# Side-chain substitutions in a minibinder against a phage major tail protein

The target is a phage major tail protein of the TP901-1 family, from Thermoactinomycetaceae.

Target sequence: MASNKVAGVDILLYVNTGDSDTPNFVTLGGQGDATLNRGAEEVDVSAKTDGNGYGDFLPGRKSWSVECEGFIVDGDAAYEQLETKYEARESVQIELRMPSGKIYEGEVVITEFPMEFPQDDGATFSLTLQGRGPLTTTPAA

Starting minibinder sequence: SPEEEFEKKIEAYYKAFEKFMALQRKKFKAQGNISKKDWKEHEKKMKVYERRFEEFIKLEIEEFKRENQ

Computed backbone of the complex, before any changes:
């Protein structure tokens, strides 16, 4: 599957701690890096066309995911919401906010949420969010 | 008290942040063959982490003040 990564320390992940009618997006206080992965499946039609020796493809279903890492702080509202939704096997609304003001928004399922508790260092987490449905974009103001 | 609990929360954030920053420096220095470009990118990234964290703390303080007027 081909993907276009949007990566960098400048992307901020926000998590809805409210409900769908009255959302309350808060950022992770312990946020390190976030990566937005976007891809499109290919629909291979080469077997039905000549293609002159080249593959012939149509665009298929789009997908997106987010990878995030950071440090754990007890009482962080966004972290607690993610933990709650992960345990409940429920989706959660998120936003990815760019420094420009551009916002990507969508619903995700938490597919991986590992944590490390090293003796000498602070506790850290990694997070894999699989997009569920569209990723909508609000342009910078 | 709400004030004491908030103060502990902020302290926990700072402690965790400092450990995270130390870990990032440790990871960076453990790489081999670090170029001038690599150092510049590392420094830029660390500054972004610092700026982002301070802004988060500022927002937390503002929210606490609103809720406890």
């Amino acid at each position: 599957m081909a993907s276009n990564k949007v990566a960098g320390v400048d992307i901020l992940l926000y998590v809805n701690t409210g409900d769908s009618d009255t959302p309350n997006f808060v950022t992770l206080g312990g946020q390190g890096d976030a990566t937005l992965n976007r891809g499109a499946e290919e629909v291979d039609v080469s077997a039905k066309t000549d293609g002159n020796g080249y593959g012939d493809f149509l665009p298929g279903r789009k997908s997106w995911s987010v990878e995030c890492e950071g440090f754990i702080v007890d009482g962080d509202a966004a972290y607690e919401q993610l933990e709650t939704k992960y345990e409940a096997r429920e989706s959660v609304q998120i936003e990815l906010r760019m420094p420009s003001g551009k916002i990507y928004e969508g619903e995700v399922v938490i597919t991986e949420f590992p944590m490390e508790f090293p003796q000498d260092d602070g506790a850290t987490f990694s997070l894999t969010l699989q997009g569920r449905g569209p990723l909508t974009t609000t342009p910078a103001a | 008290s709400p004030e004491e609990e908030f103060e502990k929360k902020i302290e926990a954030y700072y402690k965790a942040f400092e450990k995270f920053m130390a870990l990032q420096r440790k990871k960076f220095k453990a790489q081999g063959n670090i170029s001038k470009k690599d150092w510049k990118e590392h420094e830029k990234k660390m500054k972004v982490y610092e700026r982002r964290f301070e802004e988060f703390i500022k927002l937390e303080i503002e929210e606490f003040k609103r809720e406890n007027q």

Every structure and every effect on binding described here is predicted by computation rather than measured.

## Helix 2 and the edge of the interface

In round 1, p.Val48Arg is predicted to be beneficial and becomes the baseline, the best design so far. On binder helix 2, Val48 rests against target Val9, whereas arginine forms a salt bridge with target Asp33, which binder Lys45 gives up. A long cationic side chain plausibly suits this acidic loop. Binder Phe20 and Leu23 also gain contacts with target Gly70 and Asp121, respectively.

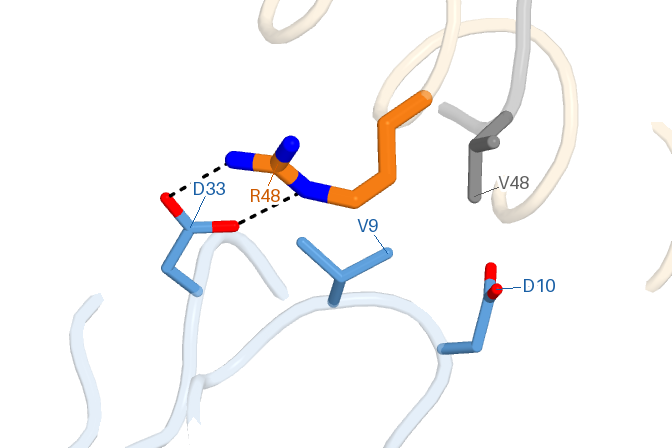
The p.Val48Arg site, with the old side chain in gray, the new one in orange, and target Val9, Asp10 and Asp33 in blue. Here and below, any dashes link polar atoms that lie close in one sampled model; the text goes by what most predictions agree on, which may be fewer bonds.

Round 2, p.Phe56His, is expected to give a weaker binder and is discarded. Both rings lie against target Thr27 and Gly29, so the contacts do not explain the loss, although histidine's greater polarity may contribute.

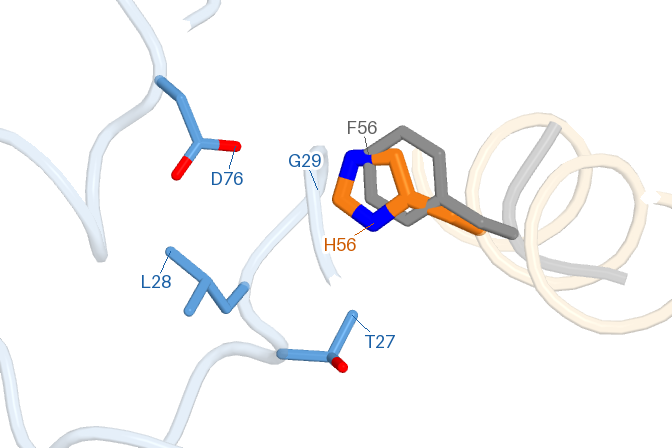
Substitution p.Phe56His beside target Thr27, Leu28, Gly29 and Asp76.

Round 3 pairs p.Arg51Lys with p.Glu55Asp and is predicted to be neutral, leaving the baseline unchanged. The salt bridge from Arg51 to target Asp10 disappears, and position 55 has no stable partner in either form. That bridge therefore seems dispensable.

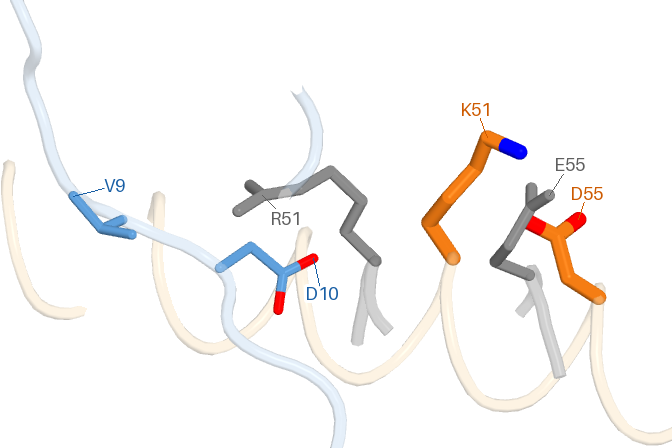
Substitutions p.Arg51Lys and p.Glu55Asp with target Val9 and Asp10.

## The two helices and the target's loops

In round 4, p.Leu23Phe and p.Lys26Leu on helix 1 are together predicted to be deleterious and are dropped. In the baseline, Leu23 touches target Asp121 and Lys26 pairs with its charge. The variant cannot be placed reliably on the target; added bulk or the lost charge could be responsible.

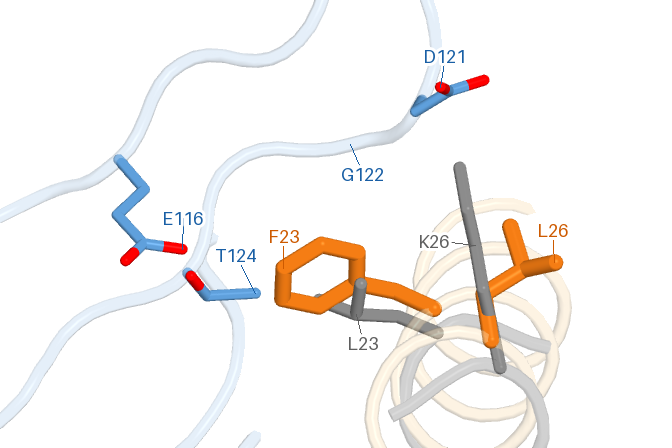
Substitutions p.Leu23Phe and p.Lys26Leu with target Glu116, Asp121, Gly122 and Thr124.

The p.Tyr13Leu variant of round 5 is expected to be a weaker binder and is set aside. Tyr13 lies against target Gly29, Val73 and Asp76 and hydrogen-bonds to the last. Leucine has neither ring nor hydroxyl, which may be why no dependable binding mode emerges.

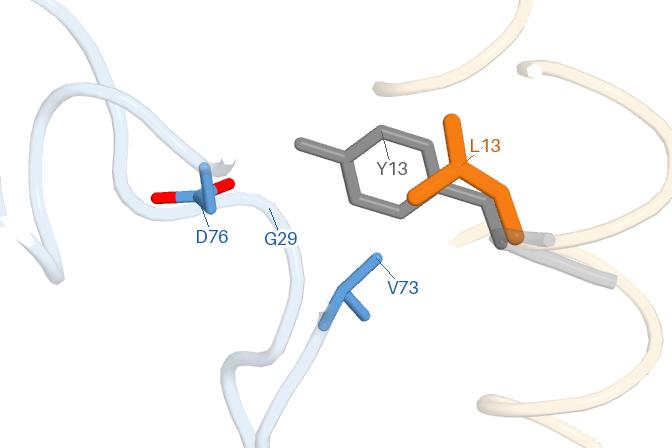
The p.Tyr13Leu variant laid onto the earlier pose, with target Gly29, Val73 and Asp76.

Round 6 introduces p.Arg48Pro, which is predicted to be deleterious and is not kept. The variant's placement is uncertain. Proline cannot reproduce the salt bridge to target Asp33 and, lacking a backbone amide hydrogen, may also distort helix 2.

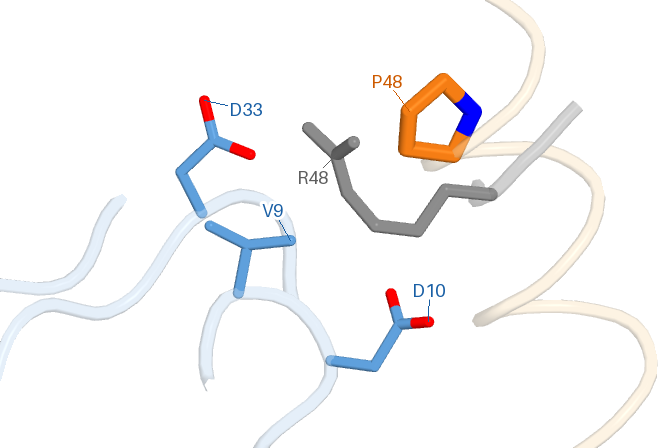
Substitution p.Arg48Pro near target Val9, Asp10 and Asp33.

With p.Ala16Asn, the round 7 design is expected to be a much stronger binder and becomes the baseline. On helix 1, Ala16 touches only target Phe71. Asparagine keeps that contact, reaches target Gly122 and Ala123, and hydrogen-bonds to the backbone of Ile72 and Ala123, so its short amide probably helps by anchoring the helix to two loops. The binder also shifts: its Lys19 gains a salt bridge to target Asp121 and contact with Thr124, while its Tyr13 leaves target Gly29 and Asp76.

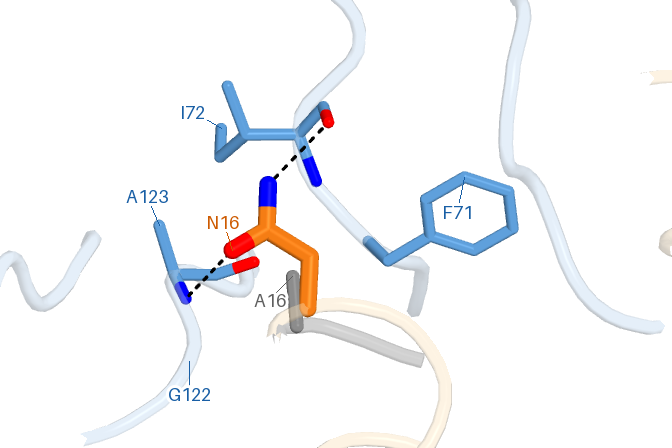
Substitution p.Ala16Asn, with the old binder laid onto the new pose beside target Phe71, Ile72, Gly122 and Ala123.

In round 8, p.Phe56Tyr is predicted to be strongly deleterious and is rejected. Phe56 now sits against target Phe71 and Val73; tyrosine retains only Val73, while binder Phe20 picks up contact with Phe71. Together with the histidine result, this suggests that polar rings are poorly tolerated at position 56.

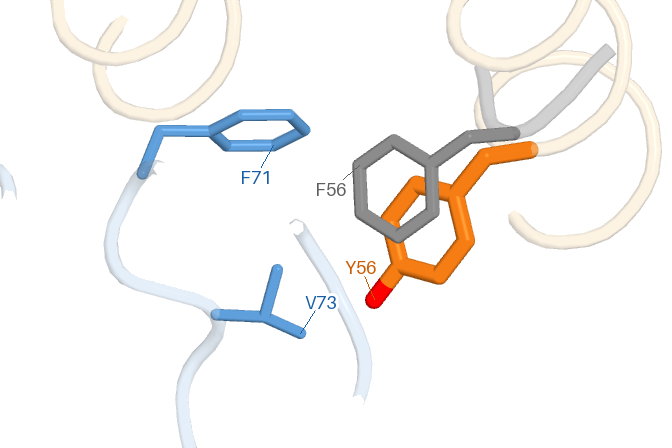
Substitution p.Phe56Tyr beside target Phe71 and Val73.

Round 9, p.Lys36Glu, is predicted to be neutral, and the baseline stands. Neither residue at this helix 2 position engages the target consistently, which probably explains why the charge reversal is tolerated.

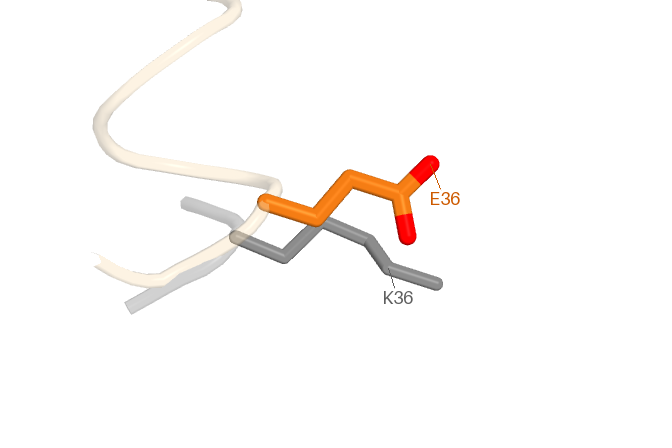
Substitution p.Lys36Glu, with no target residue close enough to be drawn.

## The target's acidic side chains

Round 10 combines p.Ala12Arg and p.Lys45Arg; the pair is predicted to be beneficial, and both enter the baseline. Ala12 has no stable partner, whereas Arg12 forms a salt bridge with target Asp74, which binder Tyr13 now also touches. Position 45 only grazes target Asp33 before and after. The new bridge is a plausible explanation, but neither substitution is tested alone.

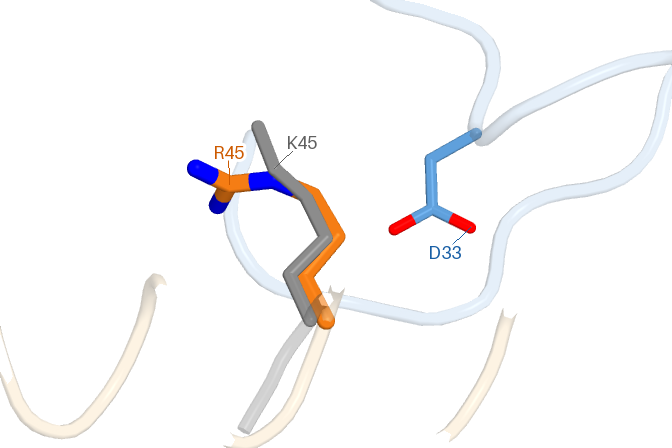
Substitution p.Lys45Arg beside target Asp33.

In round 11, p.Arg48Asp with p.Phe56Met is expected to yield a weaker binder, and neither is retained. Arg48 by now bridges to both target Asp10 and Asp33. Aspartate instead touches target Val9 and brings a like charge near Asp10, while binder Arg45 takes over the Asp33 bridge and Tyr49 loses its packing there. Met56 keeps target Phe71 but loses Val73. Repulsion and reduced packing may both contribute.

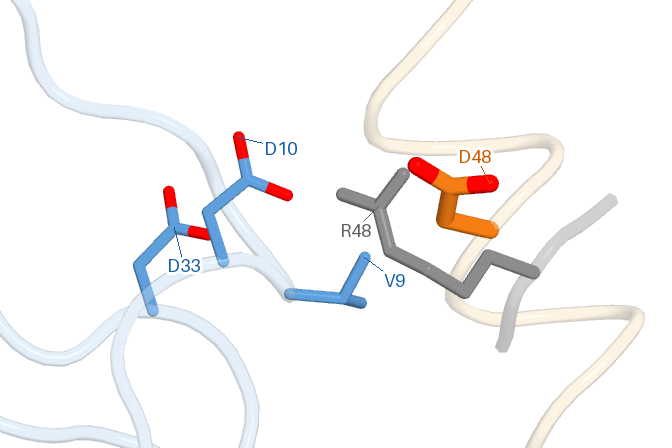
Substitution p.Arg48Asp with target Val9, Asp10 and Asp33.

Round 12 tests p.Arg48Met, which is predicted to be strongly deleterious and is discarded. Methionine is long but cannot form the salt bridges to target Asp10 and Asp33, and no reliable complex is obtained. Length alone thus seems insufficient, although the contacts do not explain why this loss exceeds that of the aspartate-containing variant.

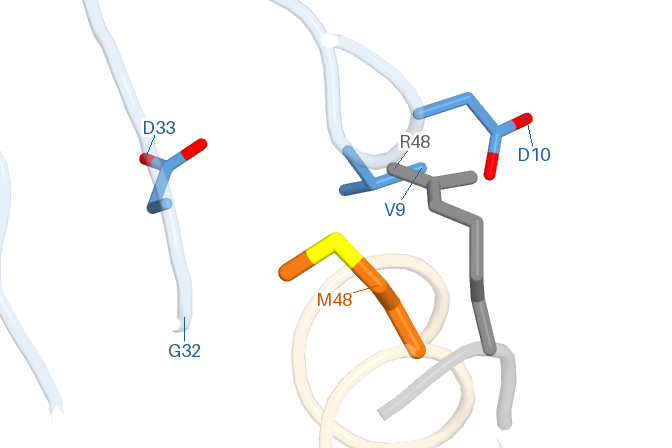
Substitution p.Arg48Met with target Val9, Asp10, Gly32 and Asp33.

The round 13 variant, p.Arg12Lys, is expected to be a weaker binder, so arginine stays. The salt bridge to target Asp74 survives, and binder Lys19 gains contact with target Ala123. However, binder Tyr13 no longer packs against Asp74, and Asn16 loses its contact with target Gly122 and its hydrogen bond to Ala123. Arginine may therefore help position helix 1 as well as supply charge.

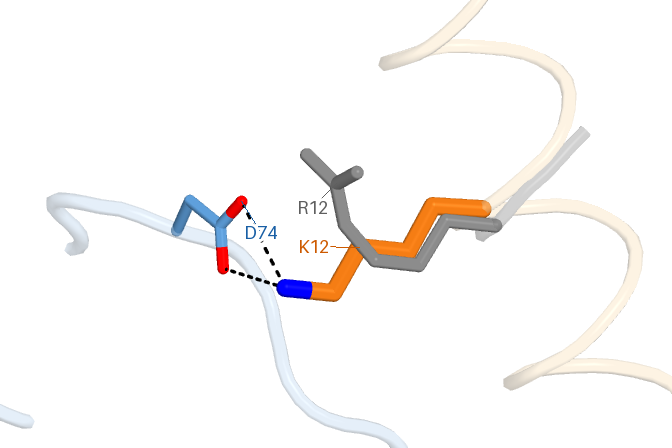
Substitution p.Arg12Lys beside target Asp74.

In round 14, p.Gln24Asn on helix 1 is predicted to be neutral and is not adopted. Gln24 hydrogen-bonds to target Glu69, which the shorter asparagine scarcely reaches, so this bond appears to add little.

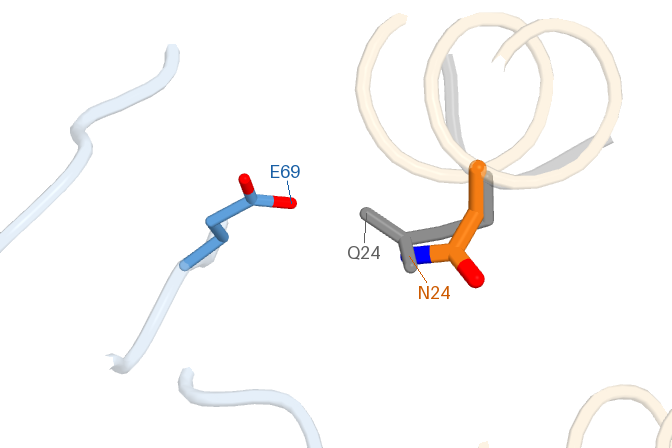
Substitution p.Gln24Asn beside target Glu69.

Round 15 joins p.Lys19Glu to p.Arg52Leu, a pair that is expected to give a much weaker binder and is dropped. Baseline Lys19 forms a salt bridge with target Asp121 and lies along Gly122 and Thr124. Binder Arg52 pairs with target Asp10 and Asp33 and hydrogen-bonds to the Gln31 backbone. The variant has no well-defined placement, plausibly because it removes positive charge facing acidic loops, though this round cannot apportion the effect.

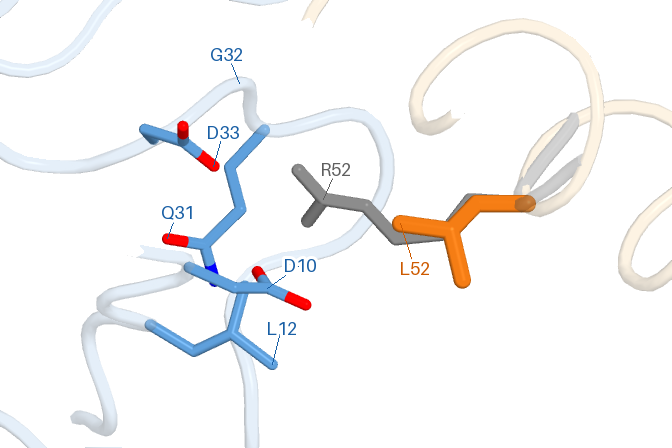
Substitution p.Arg52Leu, with the variant laid onto the earlier pose near target Asp10, Leu12, Gln31, Gly32 and Asp33.

## The surface around target Gly32 and Phe71

In round 16, p.Tyr49Ile and p.Phe53Leu are jointly predicted to be strongly deleterious, and the baseline is unchanged. Tyr49 covers target Gly32 and Asp33 and hydrogen-bonds to the Asp33 backbone, whereas isoleucine keeps only Gly32. Leu53 still meets target Phe71, but binder Phe56 no longer does, and binder Arg52 gains contact with target Leu12. Smaller aliphatic groups may cover this surface less well than rings, although their separate effects are unknown.

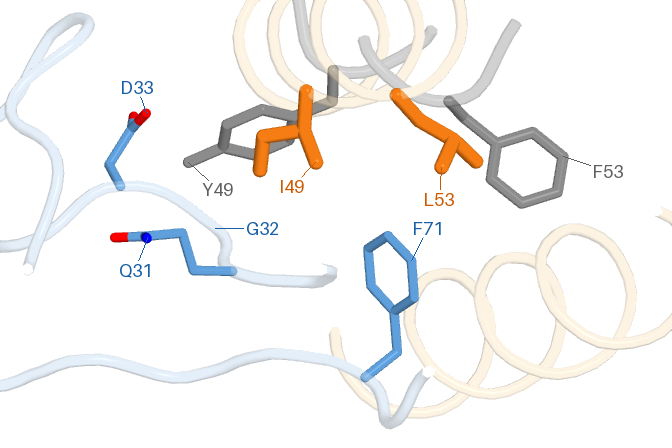
Substitutions p.Tyr49Ile and p.Phe53Leu with target Gln31, Gly32, Asp33 and Phe71.

Round 17, p.Phe20Tyr, is expected to produce a much weaker binder and is rejected. Phe20 on helix 1 lies over target Gly32, Glu69 and Gly70, where the glycines let a ring approach the backbone closely. The variant cannot be placed with confidence, perhaps because the added hydroxyl finds neither room nor a partner.

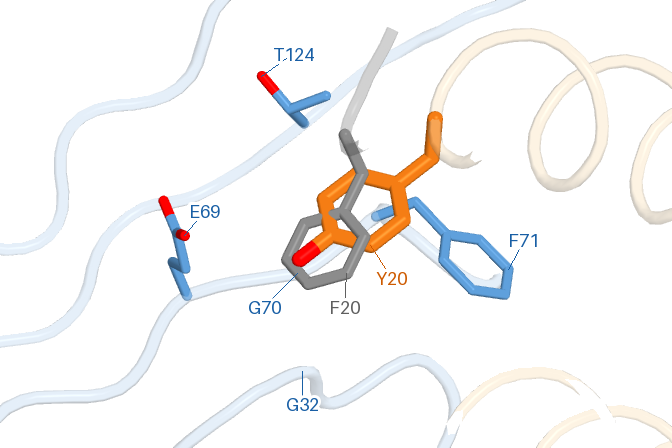
Substitution p.Phe20Tyr with target Gly32, Glu69, Gly70, Phe71 and Thr124.

In round 18, p.Arg52Leu alone is predicted to be strongly deleterious and is not kept. Leucine can replace neither the salt bridges to target Asp10 and Asp33 nor the hydrogen bond to Gln31, and the binding mode is again unresolved. This substitution suffices for a large loss like that in round 15, leaving the effect of p.Lys19Glu unknown.

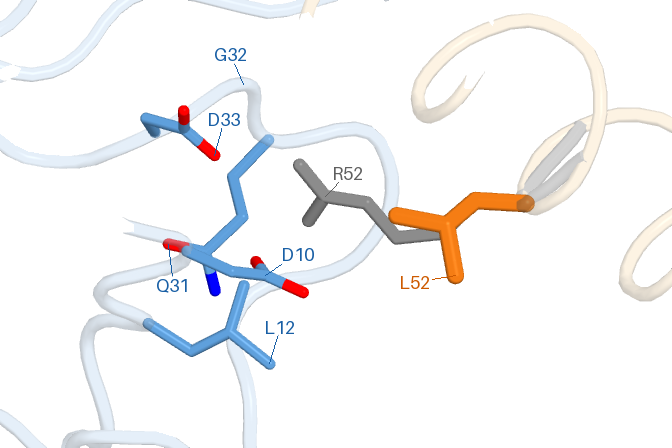
The p.Arg52Leu variant laid onto the earlier pose, with target Asp10, Leu12, Gln31, Gly32 and Asp33.

## The interface as a whole

The best design is the round 10 baseline, carrying p.Ala12Arg, p.Ala16Asn, p.Lys45Arg and p.Val48Arg. It is expected to be a much stronger binder than the starting design, and its interface is modelled with confidence.

Final minibinder sequence: SPEEEFEKKIERYYKNFEKFMALQRKKFKAQGNISKKDWKEHEKRMKRYERRFEEFIKLEIEEFKRENQ

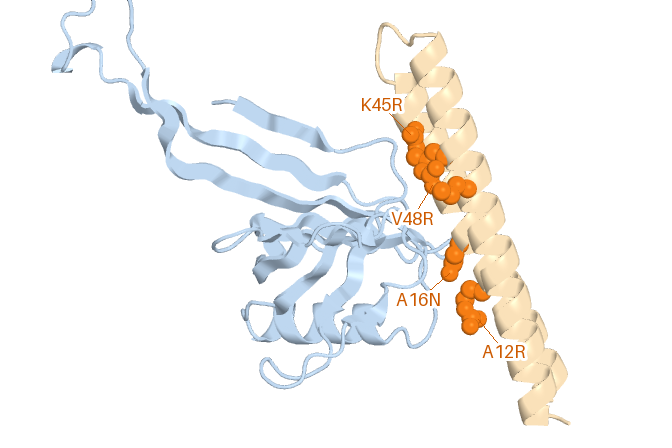
The final complex, with the target in pale blue, the binder in pale orange and side chains that differ from the start as orange spheres.

The predictions favor a binder with an aromatic center flanked by positive charge. Binder Phe17, Phe53 and Phe56 gather around target Phe71, while binder Phe20 and Tyr49 cover the surface at target Gly32. Asparagine at binder position 16 adds hydrogen bonds to the backbone of two target loops and gives the largest predicted gain. Arginine is favored at binder positions 48 and 52, facing target Asp10 and Asp33, and is preferred to lysine at position 12, facing target Asp74. Binder Lys19 complements target Asp121, though its contribution is not isolated.

The same predictions disfavor polar rings at binder positions 20 and 56, aliphatic replacement of Tyr13 or of Tyr49 and Phe53 together, loss of arginine at 48 or 52, and p.Leu23Phe combined with p.Lys26Leu. The substitutions tried at positions 24, 36, 51 and 55 make little predicted difference.